# Reading a nanobody interface on a Roadblock/LAMTOR2 domain protein

The target, a Roadblock/LAMTOR2 domain-containing protein from Myxococcota: MTNAADSQEDAIDRGVSEFGEILGEFIEGVPHALGIVLSDGVDDTIDTAHRPAKIESIDVCIAGAQVGQAMCRLTIDTIIFGLGRALIVLESDEFVLMSKLLWEEYLVTSVLDPKVNIARAMREFEEVADKTLALLR

The starting nanobody: EVQLVESGGGLVQPGRSLTLSCAASGFTSPISVMGWYRQAPGKQRELVAAILGLATAYADSVKGRFTISRDNAKNSIYLQMNSLRPEDTALYYCARLDLDSDGDFTTYWGQGTQVTVSS

The target site combined a largely hydrophobic helix face (Cys72, Thr75, Ile76, Ile79, Ile80), a strand (Leu101 to Trp103) and charged loop residues (Arg85, Glu104, Glu105, Arg137). All structures and binding outcomes here were computed, not measured. Numbering is sequential along each chain, with no antibody scheme. Every mutation was in the binder, and each variant was built on the running best, initially the starting design.

## CDR1 and CDR3 along the strand and helix

The mutation p.Ile31Val shortened a CDR1 residue that lay against target Arg85, Leu102 and Trp103. Next to the running best, the variant was predicted to bind equally well, and it was not kept. Its placement on the target was uncertain, so contacts could not explain the tie.

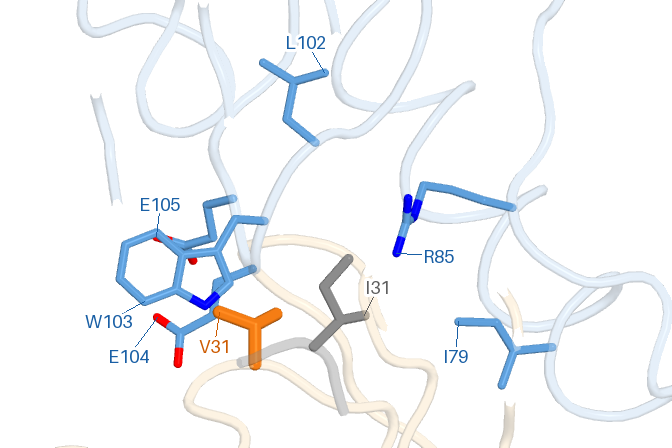
The p.Ile31Val variant laid onto the earlier pose, with the old side chain gray, the new one orange and target residues, including Arg85, Leu102 and Trp103, blue. Throughout, dashed lines are the polar contacts of just the one model drawn; the text goes by what most predictions agree on, which may be fewer bonds.

In p.Leu97Val/p.Asp100Glu, the original CDR3 leucine touched target Ile79 and Ile80, while the aspartate grazed target Arg85. Predicted binding was on par with the running best, which stayed. Val97 retained only target Ile79, and Glu100 made a backbone hydrogen bond to target Arg85. The effects may have been small or offsetting.

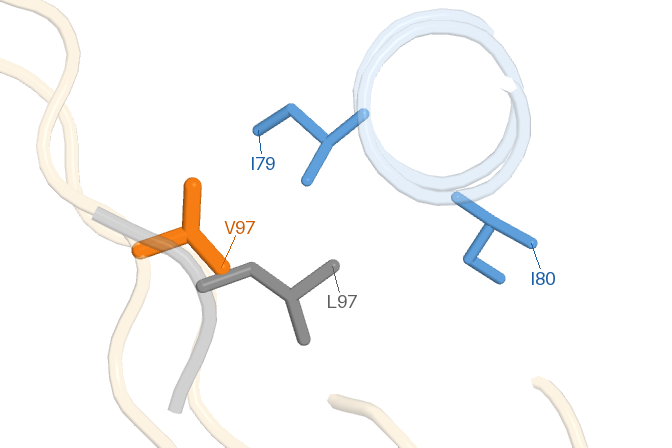
The p.Leu97Val mutation beside target Ile79 and Ile80.

The pair p.Val33Ile/p.Leu99Gln changed a CDR1 contact with target Ile76 and Ile79 and a CDR3 contact with target Gly84 and Arg85. In the model, this binder performed like the running best and was set aside. Ile33 kept target Ile79, and Gln99 hydrogen-bonded to target Arg85, perhaps making up for lost packing.

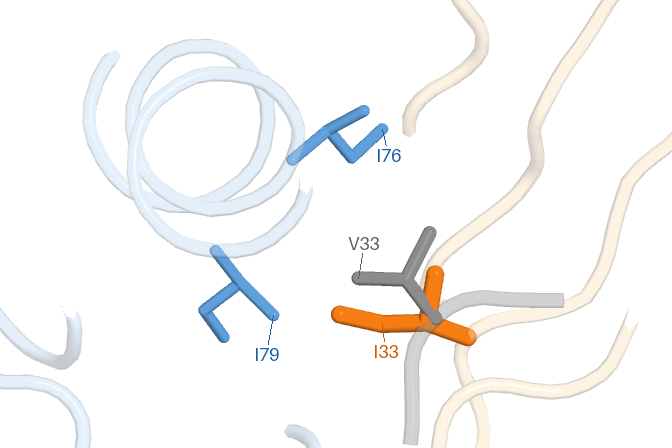
The p.Val33Ile mutation beside target Ile76 and Ile79.

## CDR2 and the charged rim

In CDR2, p.Leu52Val/p.Leu54Met replaced Leu52, which nestled against target Thr75, Ile76 and Leu101, and Leu54, whose backbone hydrogen-bonded to target Glu105. The prediction suggested weaker binding than the running best, so both were dropped. No reliable binding geometry emerged, and neither mutation could be blamed alone.

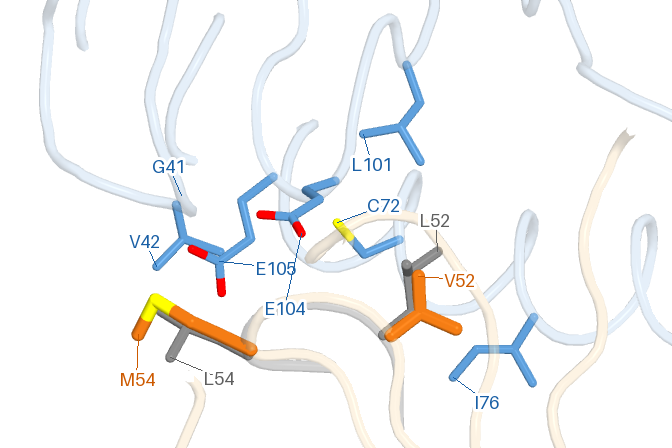
The p.Leu52Val/p.Leu54Met variant laid onto the earlier pose, near target Ile76, Leu101 and Glu105.

With p.Leu52Trp, the same leucine between the target's helix and strand became a large aromatic. Next to the running best, the variant was predicted to bind worse and was discarded. It could not be placed with confidence either, so crowding by the indole ring was only a plausible guess.

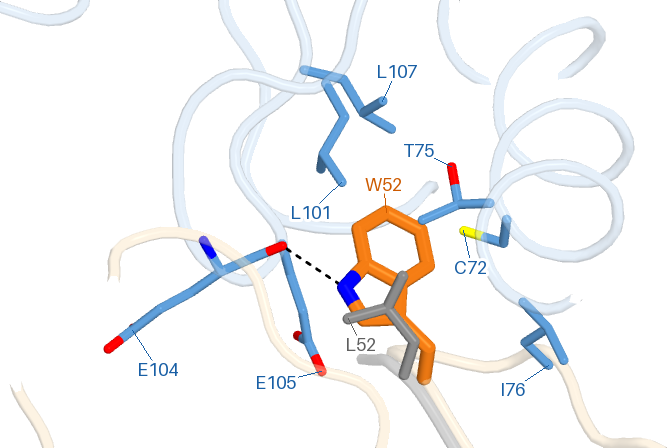
The p.Leu52Trp mutation among target Thr75, Ile76 and Leu101.

The pair p.Leu54Phe/p.Ser101Glu altered the leucine bonded to target Glu105 and a CDR3 serine that only brushed target Arg85 and Arg137. Predicted binding was better than that of the running best, and both mutations were carried forward. Phe54 spread over target Gly41, Val42, Gly68, Gln69 and Cys72. Glu101 formed a salt bridge with target Arg137 and a backbone hydrogen bond to target Arg85. Added burial, charge pairing or both could have helped.

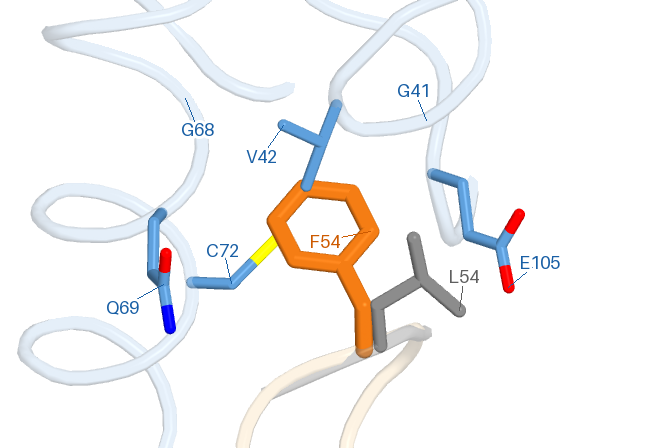
The p.Leu54Phe mutation with target Gly41, Val42, Gln69 and Cys72.

Next, p.Ile51Tyr/p.Phe54His changed that phenylalanine and a CDR2 isoleucine at the fringe of target Ile76. The modelled binder performed like the running best and was not adopted. Tyr51 remained peripheral, and His54 kept only target Val42, suggesting that broad contact from position 54 was dispensable.

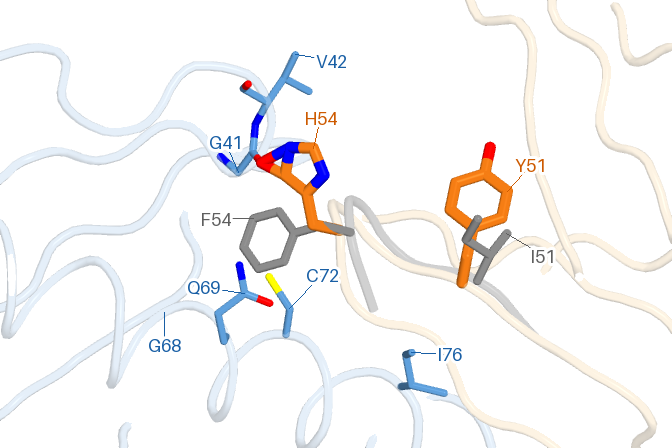
The p.Ile51Tyr/p.Phe54His mutations near target Val42, Gln69 and Ile76.

## The CDR1 backbone and CDR2 side chains

In CDR1, p.Pro30Gly removed a proline that rested on target Trp103 and shared a backbone-to-backbone hydrogen bond with target Glu104. The variant appeared in the prediction to bind more strongly than the running best, and replaced it. Gly30 preserved the bond, binder Ile31 gained contact with target Ile79 and Arg85, and the backbone of binder Gly53 bonded to target Glu105, although binder Phe54 lost target Cys72. Glycine's flexibility probably let the loop settle differently.

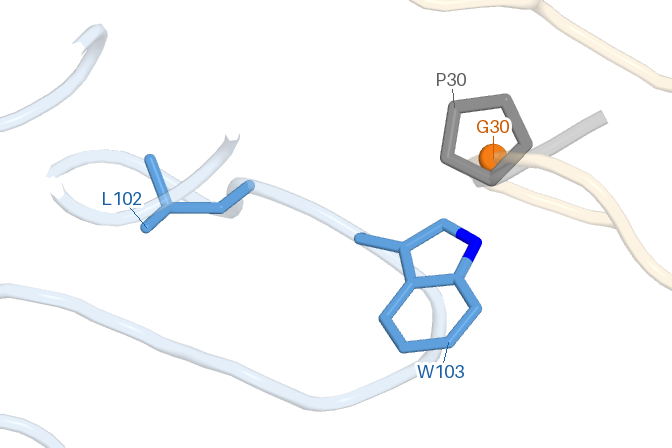
The p.Pro30Gly mutation beside target Leu102 and Trp103.

The mutation p.Leu52Gly removed a side chain then touching target Cys72, Thr75 and Ile76. Next to the running best, the variant was predicted to bind far worse and was rejected. Gly52 hardly reached the helix, and binder Gly53 lost its bond to target Glu105. New contacts from binder Phe54 and Ala57 apparently could not compensate for the vacated hydrophobic space.

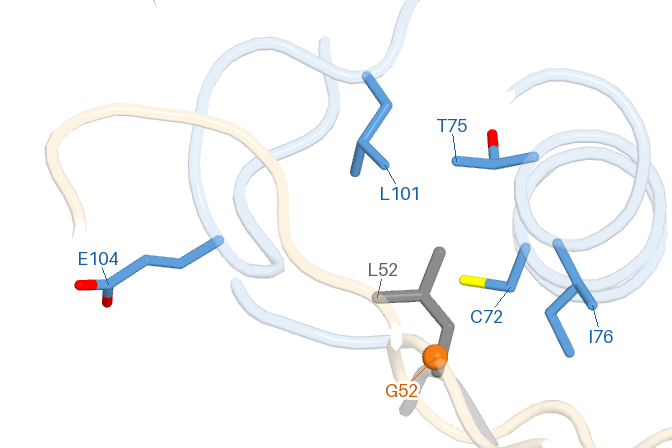
The p.Leu52Gly mutation facing target Cys72, Thr75 and Ile76.

With p.Phe54Tyr, a hydroxyl was added to a ring that leaned on target Val42. Computed binding was on par with the running best, so phenylalanine stayed. Tyr54 touched target Gly41, Val42 and Gln69 and hydrogen-bonded to that glutamine's backbone. The bond may merely have replaced one to water.

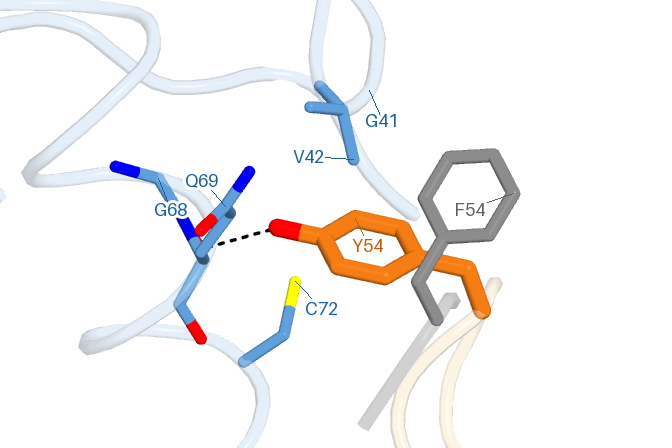
The p.Phe54Tyr mutation near target Gly41, Val42 and Gln69.

## Around target Ile79 and Glu105

In CDR3, p.Phe105Val replaced a ring lying across target Ile79, Gly82 and Gly84. This binder outperformed the running best in the prediction and took its place. Val105 touched only target Ile79, and binder Ile31 lost target Arg85. These contacts did not explain the gain, though a smaller residue may have fitted more easily.

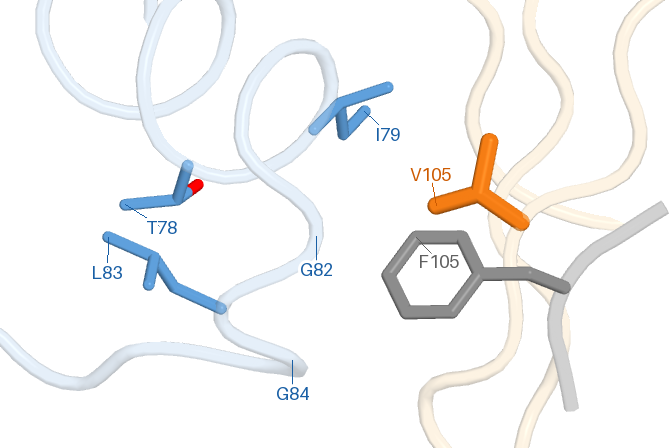
The p.Phe105Val mutation beside target Ile79, Gly82 and Gly84.

The mutation p.Ile31Val came up again, with the isoleucine now against target Ile79, Leu101, Leu102 and Trp103. The model suggested binding about as strong as the running best, which was retained. Val31 kept all but target Leu102, while backbone hydrogen bonds shifted elsewhere. A smaller branched hydrophobe seemed sufficient.

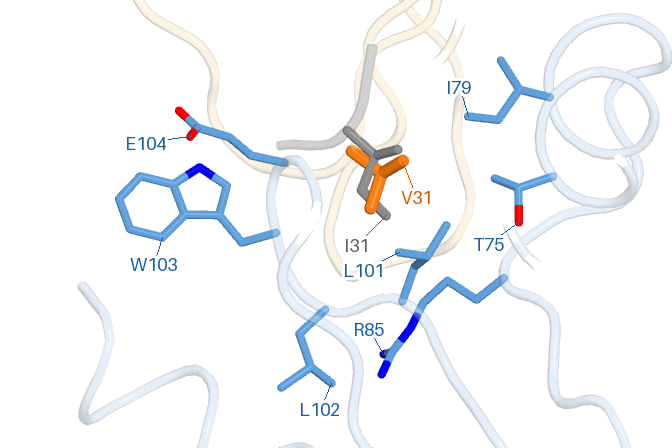
The p.Ile31Val mutation among target Ile79, Leu101, Leu102 and Trp103.

In CDR2, p.Gly53Ala/p.Phe54Val changed a glycine that skimmed target Glu105 and the ring contacting target Gly41, Val42 and Gln69. Next to the running best, the variant was predicted to bind better, and both mutations were kept. Ala53 rested against target Glu105, while Val54 had no consistent partner. The added methyl may have helped, as may shedding the ring, but the two were not tested apart.

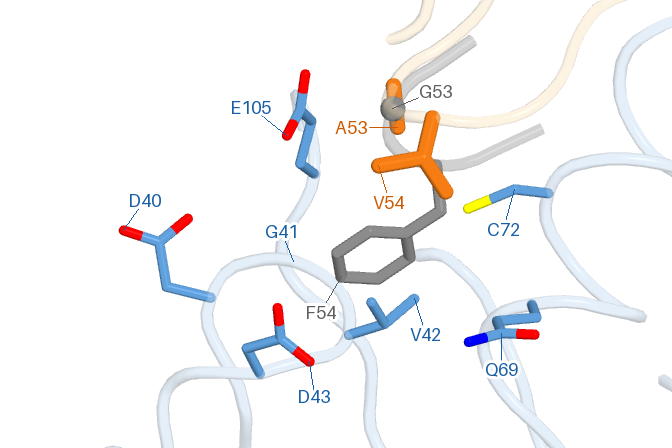
The p.Gly53Ala/p.Phe54Val mutations with target Val42, Gln69 and Glu105.

## The target's Arg85 loop and neighboring hydrophobic surface

The mutation p.Leu99Glu put an acid where a CDR3 leucine met target Ile79 and Arg85. Predicted binding matched that of the running best, and leucine stayed. Glu99 held both contacts and added a salt bridge to that arginine, but binder Ser29 lost target Glu104 and binder Leu52 lost target Leu101. Those losses, or the cost of desolvating a charge, may have cancelled the benefit.

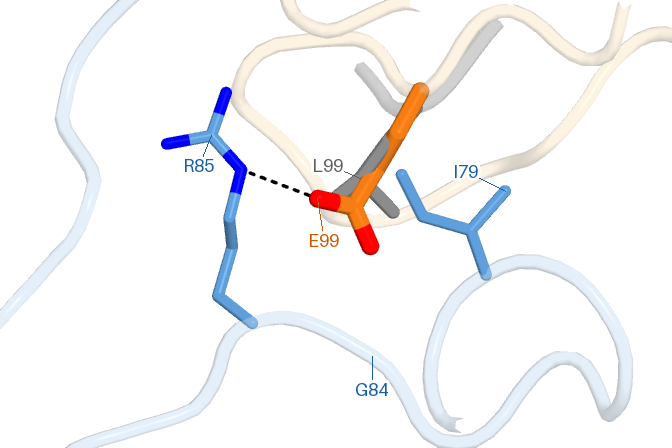
The p.Leu99Glu mutation beside target Ile79, Gly84 and Arg85.

The pair p.Ile31Gln/p.Asp100Glu replaced the isoleucine lying along target Leu101 to Trp103 and the aspartate whose backbone bonded to target Arg85. This binder underperformed the running best in the model and was dropped. Glu100 kept the bond. Gln31 touched only target Leu101, hydrogen-bonding to its backbone, and binder Ser29 lost target Trp103 and Glu104. Reduced hydrophobic cover of the strand seemed the likelier cause, since p.Asp100Glu had appeared in an earlier tie.

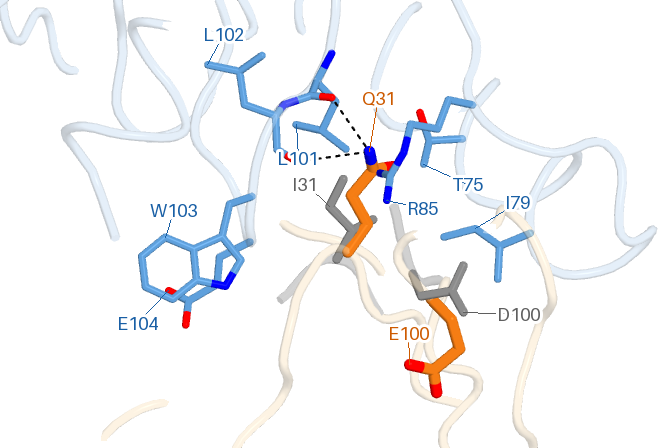
The p.Ile31Gln/p.Asp100Glu mutations with target Arg85, Leu101 and Trp103.

With p.Leu99Trp, the residue against target Ile79 and Arg85 grew much larger. The prediction pointed to far weaker binding than the running best, which stood. Trp99 additionally reached target Thr75 and Gly84, while binder Leu52 lost target Leu101. That loss had also accompanied the tolerated glutamate, so the ring's bulk was the more likely problem.

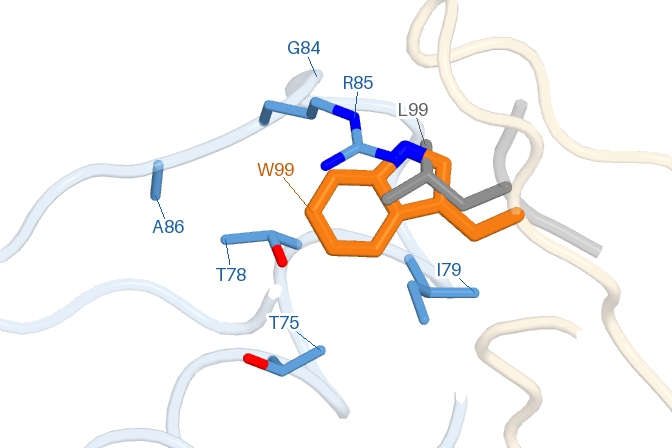
The p.Leu99Trp mutation among target Thr75, Ile79, Gly84 and Arg85.

The mutation p.Asp100Asn neutralized the residue that hydrogen-bonded through its backbone to target Arg85. Next to the running best, the variant was expected to bind equally well and was not taken up. Asn100 made the same bond, which presumably did not need a charged side chain.

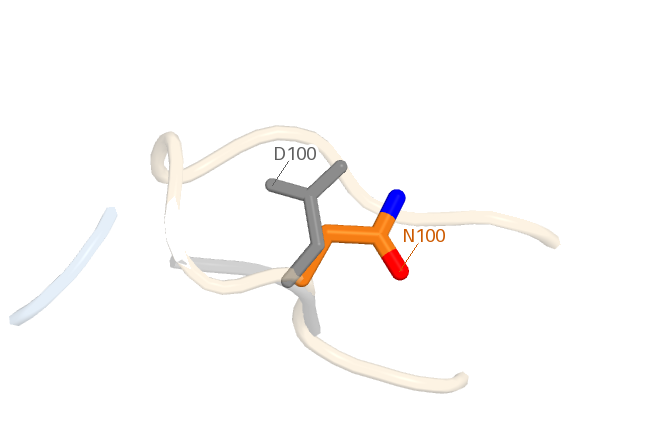
The p.Asp100Asn mutation, with no target residue near enough to be drawn.

In CDR2, p.Leu52Glu/p.Thr56Met changed the leucine seated against target Cys72, Thr75, Ile76 and Leu101, plus a threonine marginally touching target Arg73 and Ile76. Computed binding was far worse than that of the running best, and neither was kept. Glu52 retained only target Thr75 and Ile76, and Met56 stayed marginal. A carboxylate on hydrophobic surface was the probable cause, consistent with the other replacements of Leu52, though it was not tested alone.

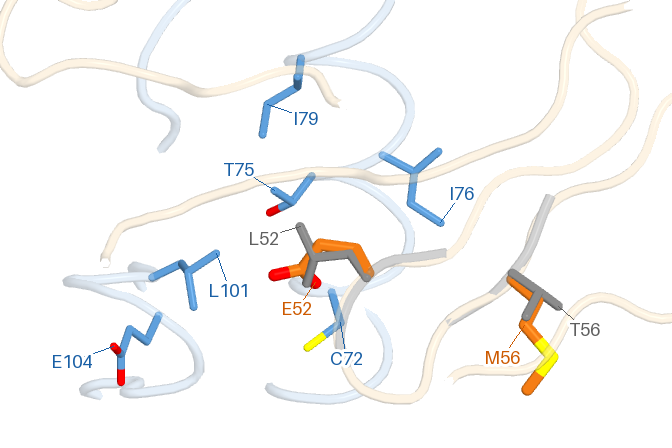
The p.Leu52Glu/p.Thr56Met mutations near target Cys72, Thr75, Ile76 and Leu101.

## The whole interface

The overall best design carried p.Pro30Gly/p.Gly53Ala/p.Leu54Val/p.Ser101Glu/p.Phe105Val. It was predicted to bind far better than the start, with a confidently modelled interface.

Its sequence: EVQLVESGGGLVQPGRSLTLSCAASGFTSGISVMGWYRQAPGKQRELVAAILAVATAYADSVKGRFTISRDNAKNSIYLQMNSLRPEDTALYYCARLDLDEDGDVTTYWGQGTQVTVSS

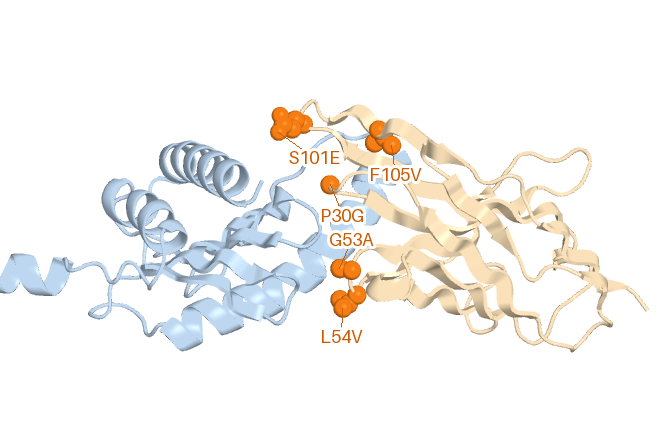
The final complex, with the target pale blue, the binder pale orange and side chains that differ from the start as orange spheres.

The predictions favored medium-sized aliphatic side chains on the target's helix and strand. Binder Leu52 was the clearest case, since every variant replacing it fared worse. Position 31 suited isoleucine or valine against the strand, while binder Val33, Leu47, Leu97 and Val105 covered target Ile76, Ile79 and Ile80.

At the rim, the favored binder had Gly30 backbone-bonded to target Glu104, Ala53 and framework Arg70 against target Glu105, and Glu101 paired with target Arg137, although Ala53 and Glu101 each arrived with another mutation. Binder position 54 needed no aromatic ring, position 100 worked through its backbone, and position 99 accepted leucine, glutamine or glutamate.

The predictions argued against tryptophan at binder positions 52 or 99, glycine at 52, and probably a charge at 52 or a polar residue at 31. They also preferred valine to phenylalanine at 105. On this target, side chains that fitted the available space appeared to matter more than extra contacts.